Biochemist: The site on this chemotaxis protein from Acidobacteriota is a mostly helical surface where leucine, valine and isoleucine lie among charged and polar groups. How does a binder cover the hydrocarbon while accommodating its water-loving neighbours?

The target sequence is: MCLAFSANAQRRKTTSKRTTRPAAATRTINSAEIKSGADKVSTQIKNLSKFIYNLGGVSRVIEDLDREIAARKASPNAPELNAKIKRDVITSIKNLRAGLVALEIEFRTKPALRNYLFQIQGISDMSGIAEDQATAGRLSESGKTLLLVVEKLSDTLVAMP

The starting minibinder, 63 residues long, is: SFNSPPWNPVLSSLAIILYQYLRNRGLEDDEDAIQEILSRFDEETARKLRRKIDAVKAAARAQ

Predicted starting complex, target first:
């Protein structure tokens, strides 16, 4: 005696995601996500490169001013302005770090980008080191650390199709 | 870029310091001295910084 088969539910509708999506559509979605990820990596390279160059300029001004303060030749408000510039630079590095953290999370969590995680992983931690170095007043070291982030982003972009 | 909206406070404070530095040396009208400082920044940032230095100078001379 055969059981009555009431599974008239459309099996295609009750199947998991992996059985309802054609392979060609999956490759198209993955290709668009990879393109989007590469665009974000490229944008971070551009932002960091400009920031690192300008950080060198700011660091030189701070050093010149520190020398004037020590020689008692600076204007009375120079120490206050110097401190404000340093705080604003640290805030800028925090903003850069937030973008890098979000980017690493995206590469860790999106299946289309996860293939490139090996190249990009660690940029969050490195940007934290750069922030700590800047907070300690080591702006030149912070800039060198951010340059290492640029190198990892560049390696990531090269590995992507 | 460095001078996108959240960077303007850095440039404003920097312009005040740079004007004071130049004036203390009698160099506030020395274009070569000003351009040497501005060469430390990208072109867009240098333009914005120059405008801010000129504004600080004008305000100081108006007093």
């Amino acid at each position: 005696m055969c059981l009555a088969f009431s599974a008239n539910a459309q099996r295609r509708k009750t199947t998991s995601k992996r059985t309802t999506r054609p392979a060609a559509a999956t490759r198209t979605i993955n290709s668009a996500e990879i393109k989007s990820g590469a665009d974000k990596v490229s944008t971070q390279i551009k932002n960091l490169s400009k920031f690192i160059y300008n950080l060198g300029g700011v660091s030189r001004v701070i050093e010149d001013l520190d020398r004037e303060i020590a020689a008692r030749k600076a204007s009375p408000n120079a120490p206050e302005l110097n401190a404000k510039i340093k705080r604003d630079v640290i805030t800028s590095i925090k903003n850069l770090r937030a973008g890098l953290v979000a980017l690493e999370i995206e590469f860790r969590t999106k299946p289309a980008l996860r293939n490139y995680l090996f190249q990009i992983q660690g940029i969050s931690d490195m940007s934290g080191i750069a922030e700590d170095q800047a907070t300690a007043g080591r702006l030149s070291e912070s800039g060198k650390t951010l340059l290492l982030v640029v190198e990892k982003l560049s390696d990531t972009l090269v590995a992507m199709p | 870029s460095f001078n996108s909206p959240p960077w303007n406070p850095v440039l404003s404070s920097l312009a005040i310091i740079l004007y004071q530095y130049l004036r203390n040396r009698g160099l506030e009208d020395d274009e070569d001295a000003i351009q040497e400082i501005l060469s430390r920044f990208d072109e867009e940032t240098a333009r914005k910084l120059r405008r801010k230095i000129d504004a600080v100078k004008a305000a100081a001379r108006a007093q």

Structural biologist: All structures and outcomes here are computed, and none is measured. The binder's first helix lies along the target's Val61, Leu65, Leu81 and Ile85. Its second helix forms salt bridges with the target's Arg60 and Asp64, while the following loop and third helix meet the target's Asn54. Each round makes a replacement in the best design so far and is judged against that design.

Biochemist: Does I16M disrupt the binder's association with the target?

Structural biologist: Yes, association is predicted to weaken, so isoleucine stays. Ile16, in the binder's first helix, rests against the target's Leu81, and methionine does too. The contacts don't explain the loss, though a flexible, unbranched chain may cost more to hold in place.

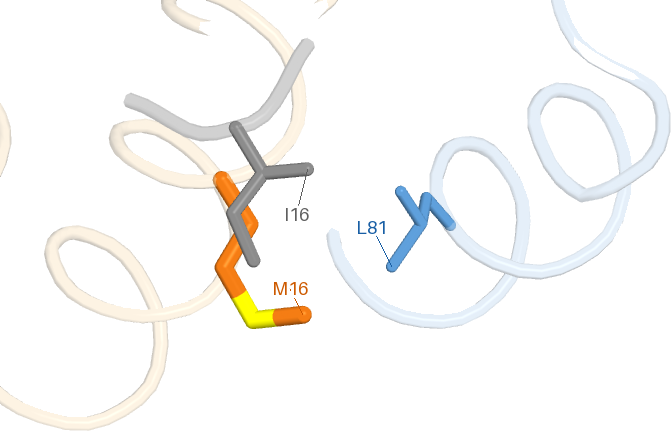
I16M beside the target's Leu81, with the old side chain gray, the new one orange and target residues blue. Throughout, dashed lines are the polar contacts of just the one model drawn; only those that persist from model to model count as bonds in the text.

Biochemist: How would you characterise the effect of S1E?

Structural biologist: Neutral: predicted binding is unaltered. Ser1, at the binder's amino terminus, only grazes the target's Asn47, and glutamate finds no lasting partner for its charge. The starting design stands.

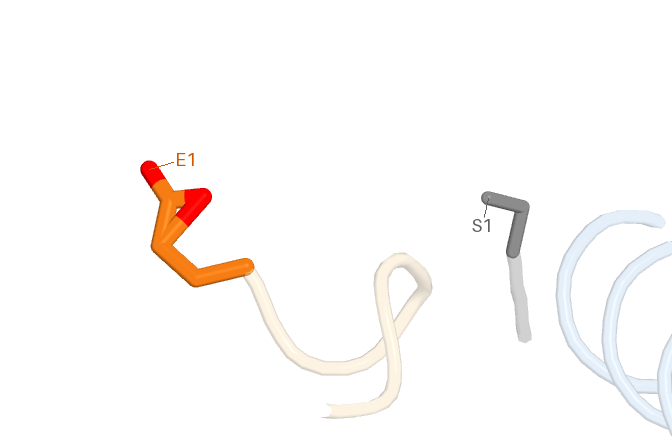
S1E, with the old binder laid onto the new pose and no target residue near enough to draw.

Biochemist: What does P9Y do to the interaction?

Structural biologist: It tightens the modelled interaction and is carried forward. In the first helix, proline and tyrosine alike only brush the target's Lys84 and Asp88. Elsewhere, the binder's Pro6 gains contact with the target's Thr91, while its Ile17 loses the target's Ile85. Proline lacks the backbone hydrogen used in helical hydrogen bonds, so the benefit may come from how the helix settles.

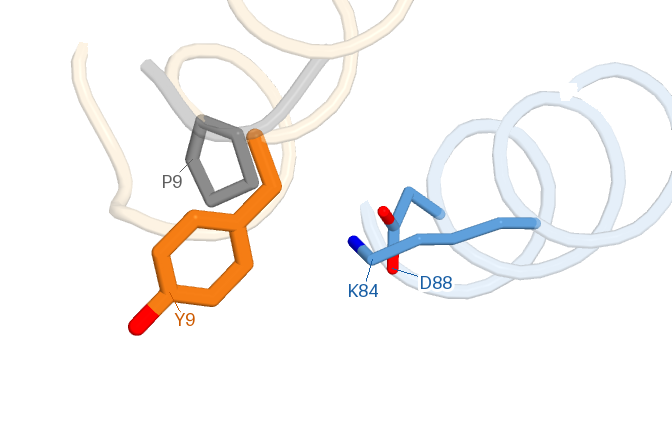
P9Y with the target's Lys84 and Asp88.

Biochemist: True or false: compared with the best design so far, L14F changes binding very little.

Structural biologist: False; predicted binding deteriorates sharply, and leucine stays. From the first helix, Leu14 touches the target's Val61 and Ile85, and phenylalanine adds Val58. The binder's Ile17 regains the target's Ile85, but its Ser13, Gln20 and Tyr21 lose contacts with the target's Ile85, Ser75 and Glu68, respectively. I infer that the ring is too bulky and displaces the helix.

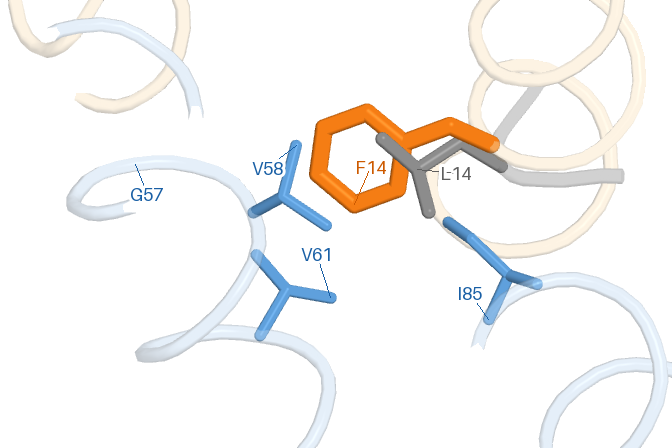
L14F among the target's Gly57, Val58, Val61 and Ile85.

Biochemist: Is F41D worth synthesizing if my goal is tighter binding?

Structural biologist: No, it is expected to bind far worse and is dropped. Phe41, in the loop after the binder's second helix, covers the target's Asn54, Gly57 and Val58. Glycine has no side chain, leaving room for a ring to lie close. Aspartate would probably trade that cover for a poorly solvated charge, but the variant cannot be placed reliably, so its contacts are unknown.

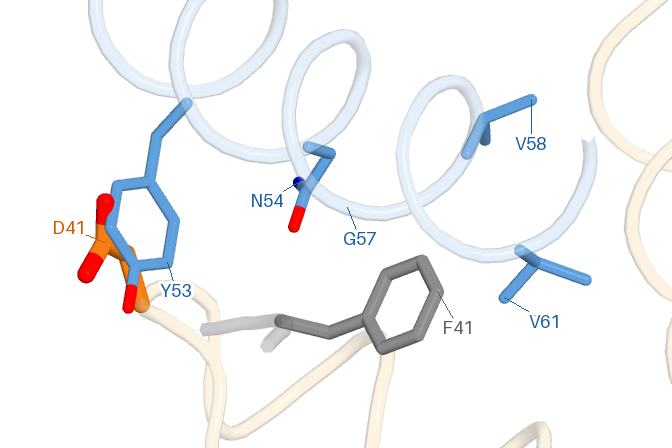
F41D laid onto the earlier design's pose, near the target's Tyr53, Asn54, Gly57, Val58 and Val61.

Biochemist: Does I16V disrupt association?

Structural biologist: No, computed association is unaffected, and isoleucine is retained. Valine still reaches the target's Leu81. Like isoleucine, and unlike methionine, it branches next to the backbone, which suggests that a compact, branched shape suits this position.

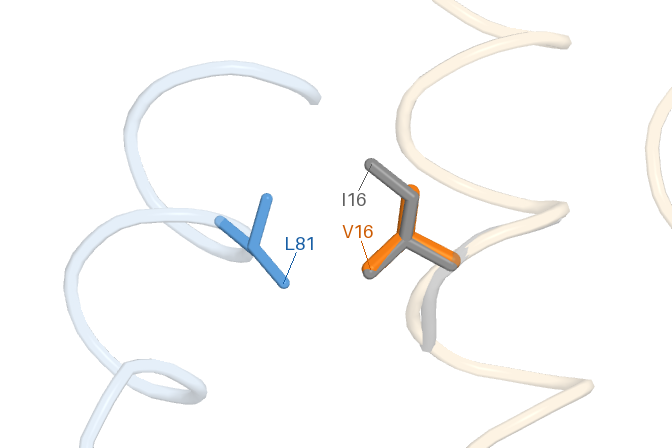
I16V beside the target's Leu81.

Biochemist: Characterise the effect of P6A on binding.

Structural biologist: Favourable: predicted binding improves, and P6A joins P9Y. Alanine, early in the first helix, keeps proline's contact with the target's Thr91, and the binder's neighbouring Trp7 gains a backbone hydrogen bond to the target's Ser92. Removing the proline ring may let this end of the helix sit more comfortably.

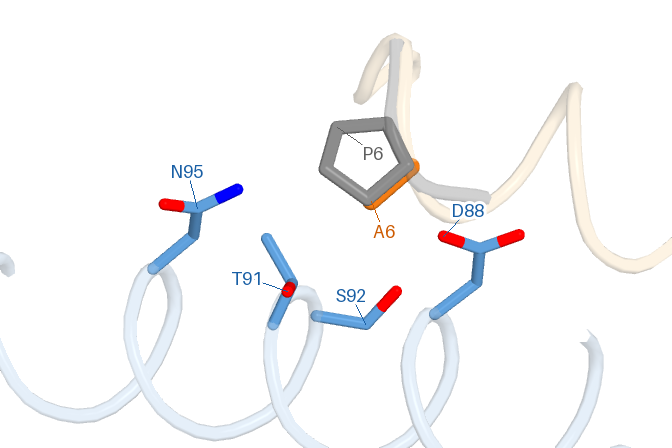
P6A with the target's Asp88, Thr91, Ser92 and Asn95.

Biochemist: Tell me what T45N does to the interaction.

Structural biologist: Nothing notable; the modelled interaction holds, and threonine stays. Thr45, in the binder's third helix, both touches and hydrogen-bonds to the target's Asn54. Asparagine keeps the contact without the bond, while the binder's Phe2 moves from the target's Leu96 to Lys50 and Asn54. The bond may be dispensable, or that shift may compensate.

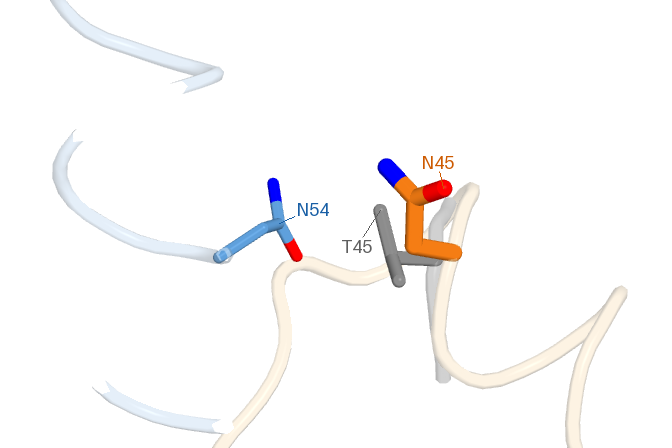
T45N beside the target's Asn54.

Biochemist: True or false: R25K changes binding very little.

Structural biologist: True, according to the prediction, so it is not adopted. Arg25, in the binder's first helix, forms a salt bridge with the target's Glu68, and lysine preserves it. Either positive group seems to serve.

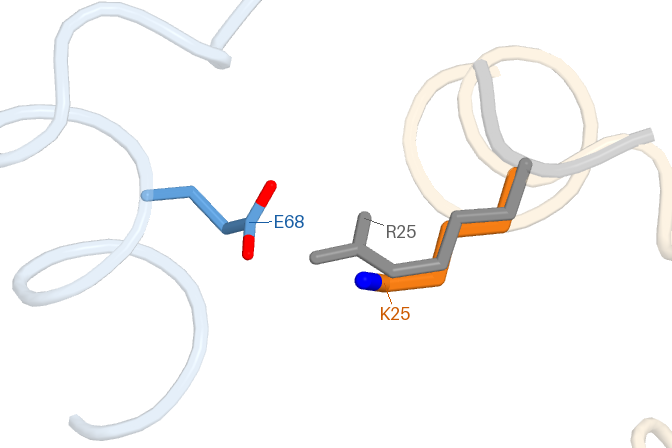
R25K beside the target's Glu68.

Biochemist: Would Y21M be worth making for tighter binding?

Structural biologist: Yes, likely so: it is predicted to bind better and enters the best design so far. Tyr21, in the first helix, leans on the target's Glu68, whereas methionine reaches Asp64 and Leu65 as well. The binder's Ile17 also gains the target's Ala78, although its Gln20 loses a hydrogen bond to the target's Ser75. A pliable nonpolar chain plausibly fits better between the leucine and the carbon stems of the acids.

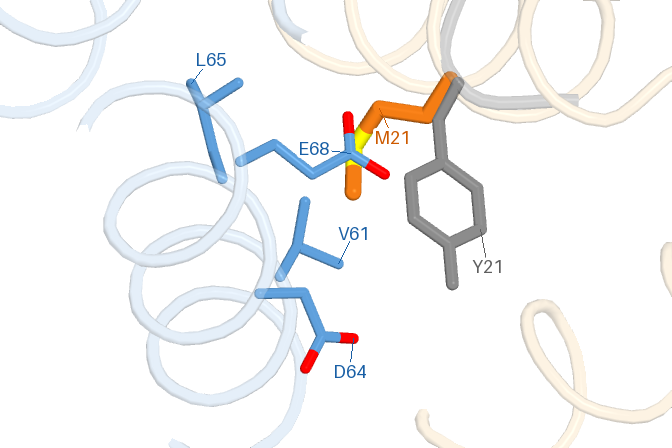
Y21M among the target's Val61, Asp64, Leu65 and Glu68.

Biochemist: Does T45Y disrupt association with the target?

Structural biologist: Yes, modelled association suffers, and threonine is kept. Tyrosine touches the target's Asn54 without threonine's hydrogen bond. The binder's Tyr9 also loses the target's Asp88, and its Ile17 exchanges the target's Ala78 for Ile85. Asparagine gives up the same bond with no evident cost, so the likelier cause is a large ring nudging the binder out of position.

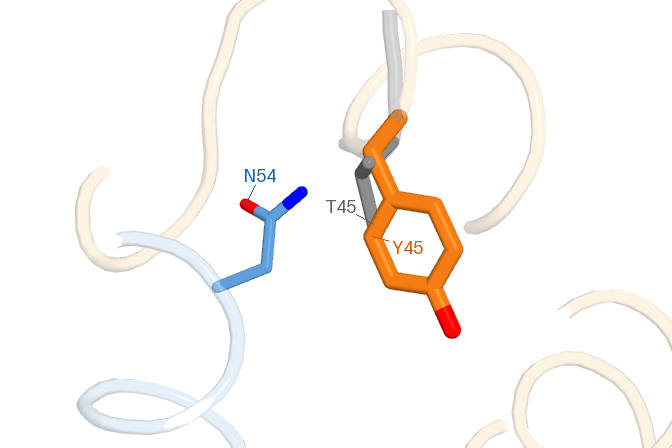
T45Y beside the target's Asn54.

Biochemist: What is the effect of R25K now that the binder carries Met21?

Structural biologist: Neutral again: predicted binding is unaltered, and arginine remains. Lysine maintains the salt bridge to the target's Glu68. The binder's Ile17 slips away from the target's Ala78, apparently with little consequence.

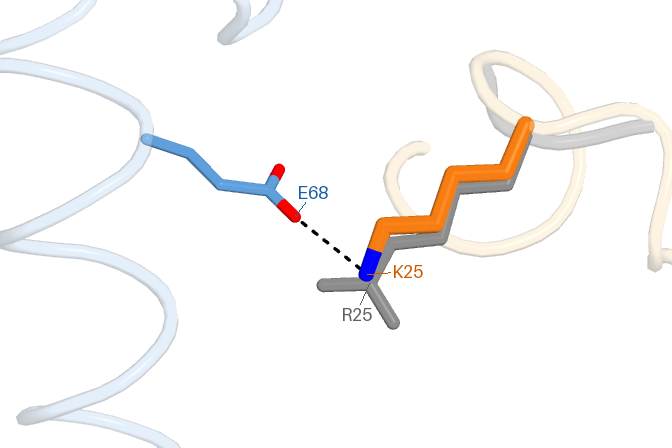
R25K with the target's Glu68.

Biochemist: What does I17L do to the interaction?

Structural biologist: Very little in the prediction, so isoleucine stays. Both isomers reach from the first helix to the target's Leu65, Ala78 and Leu81, and in the variant the binder's Leu14 picks up the target's Ile85. This nonpolar patch appears to accept either branching pattern.

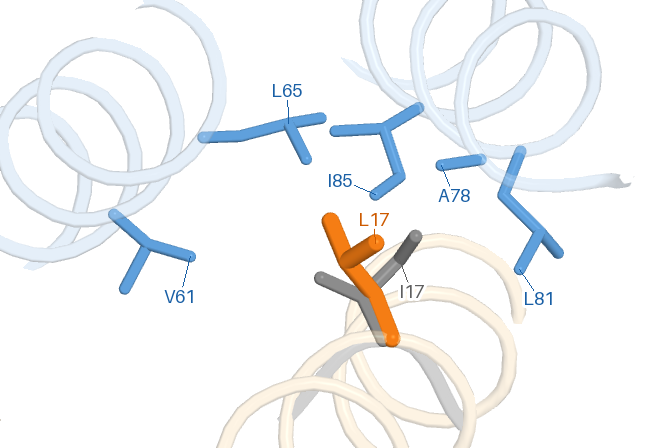
I17L among the target's Val61, Leu65, Ala78, Leu81 and Ile85.

Biochemist: True or false: S13N leaves binding much as it is.

Structural biologist: True, as computed, and serine is retained. Ser13, in the binder's first helix, meets the target's Ile85, and asparagine extends to Leu81 too. A polar amide against hydrocarbon may gain too little to matter.

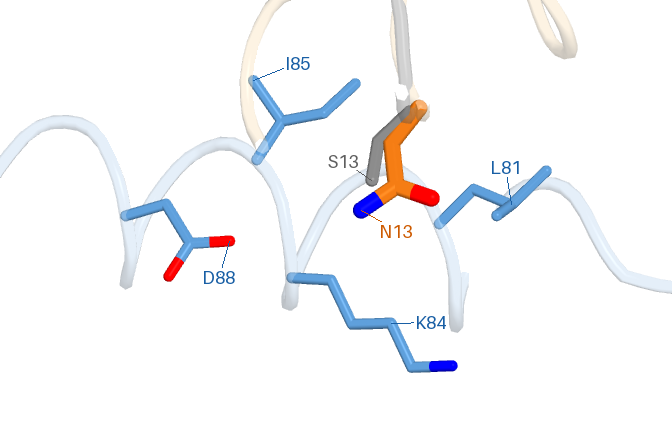
S13N with the target's Leu81, Lys84, Ile85 and Asp88.

Biochemist: If I want tighter binding, should I synthesize L14R?

Structural biologist: No, it is predicted to bind far worse and is set aside. In the best design so far, Leu14 sits against the target's Val61. With arginine there is no trustworthy arrangement of the complex from which to read contacts. Presumably a long, charged side chain is hard to bury on this nonpolar surface.

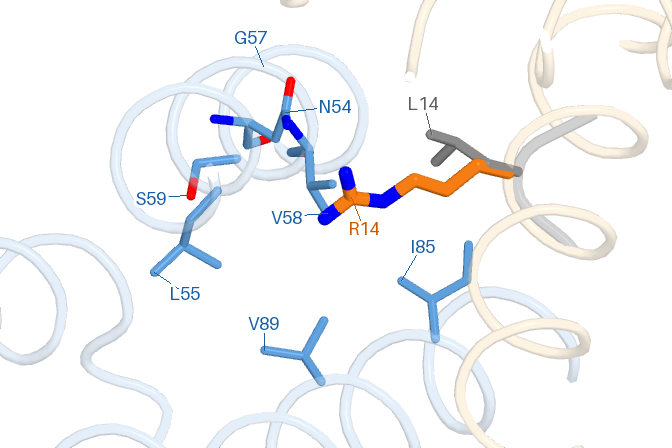
L14R laid onto the earlier design's pose, with target residues including Asn54, Val58, Ile85 and Val89.

Biochemist: Does F2D disrupt association?

Structural biologist: No, association is expected to be unaffected, and the replacement is not kept. Phe2, in the binder's opening loop, has no stable target contact in this design, and aspartate merely skims the target's Lys50. Compare F41D: the same chemical exchange seems costly only where the ring is firmly engaged.

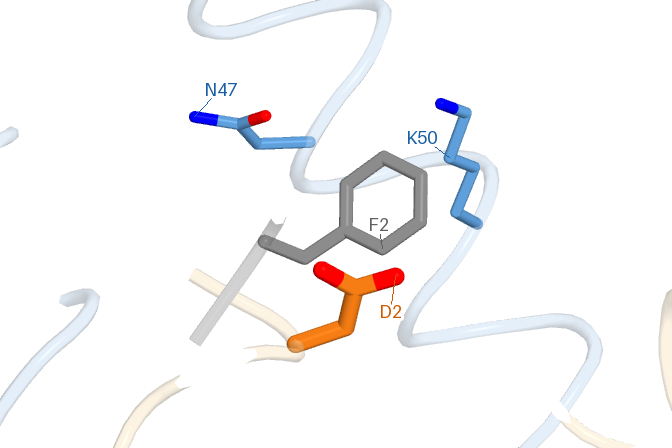
F2D with the target's Asn47 and Lys50.

Biochemist: How would you describe the effect of L14V?

Structural biologist: Neutral: modelled binding is about the same, so leucine stays. Valine keeps the target's Val61 and adds Val58 and Ile85. The binder's Val10 gains the target's Val58, but its Ile17 and Met21 lose the target's Ala78 and Leu65, respectively. Alongside phenylalanine and arginine, this suggests a space suited to modest aliphatic side chains.

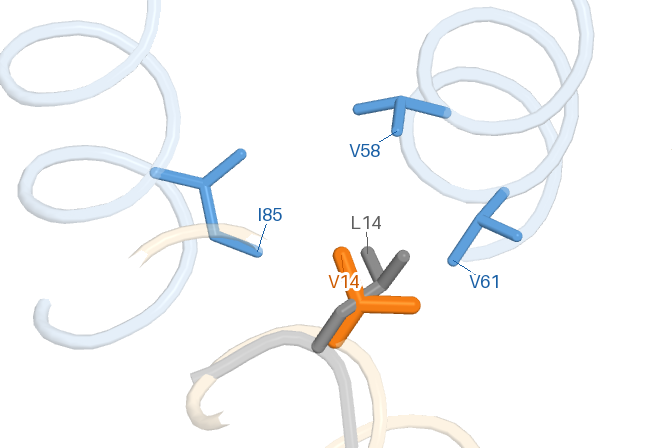
L14V among the target's Val58, Val61 and Ile85.

Biochemist: Say what M21H does to the interaction.

Structural biologist: It loosens the predicted interaction, and methionine remains. Histidine swaps methionine's packing against the target's Asp64, Leu65 and Glu68 for a hydrogen bond to Glu68. The binder's Gln20 likewise trades packing for a hydrogen bond at the target's Ser75, and its Ile17 loses the target's Ala78. Because water competes for such bonds, they probably fail to repay the lost nonpolar contact.

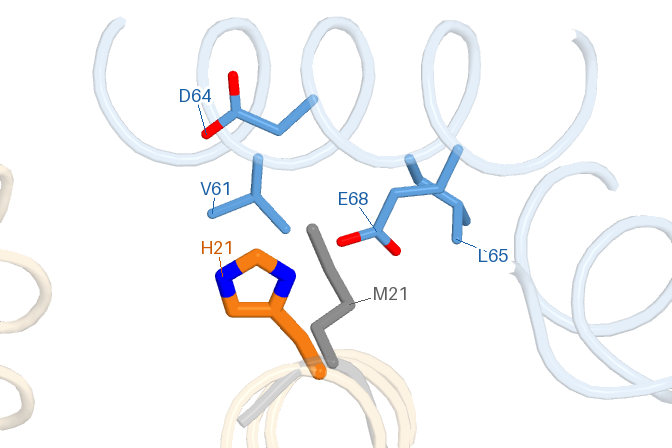
M21H among the target's Val61, Asp64, Leu65 and Glu68.

Biochemist: Which design comes out best overall?

Structural biologist: The one carrying P6A/P9Y/Y21M. It is predicted to bind far better than the start, and its interface is modelled with confidence.

Its sequence is: SFNSPAWNYVLSSLAIILYQMLRNRGLEDDEDAIQEILSRFDEETARKLRRKIDAVKAAARAQ

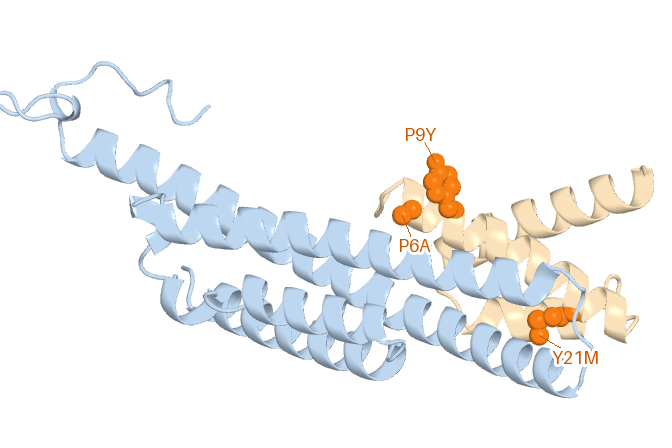
The final complex, with the target pale blue, the binder pale orange and the side chains of P6A/P9Y/Y21M as orange spheres.

Biochemist: So what does this target want from a binder?

Structural biologist: The predictions favour a first helix with well-fitted aliphatic side chains: leucine or valine at 14 against the target's Val61, isoleucine or valine at 16 against Leu81, isoleucine or leucine at 17 against Leu65 and Leu81, and methionine at 21 beside Leu65. Early in that helix, they prefer Ala6 and Tyr9 to prolines. They also favour keeping the binder's Phe41 over the target's Gly57 and Val58.

Around this core, arginine or lysine at binder position 25 pairs with the target's Glu68, and threonine or asparagine at 45 suits the target's Asn54. The binder's Trp7, Glu36, Arg40 and Asp42 also make contacts, though no round tests them, while the replacements at its amino terminus matter little.

The predictions argue most strongly against an aromatic ring or arginine at binder position 14 and aspartate at 41. They also disfavour methionine at 16, histidine at 21 and tyrosine at 45.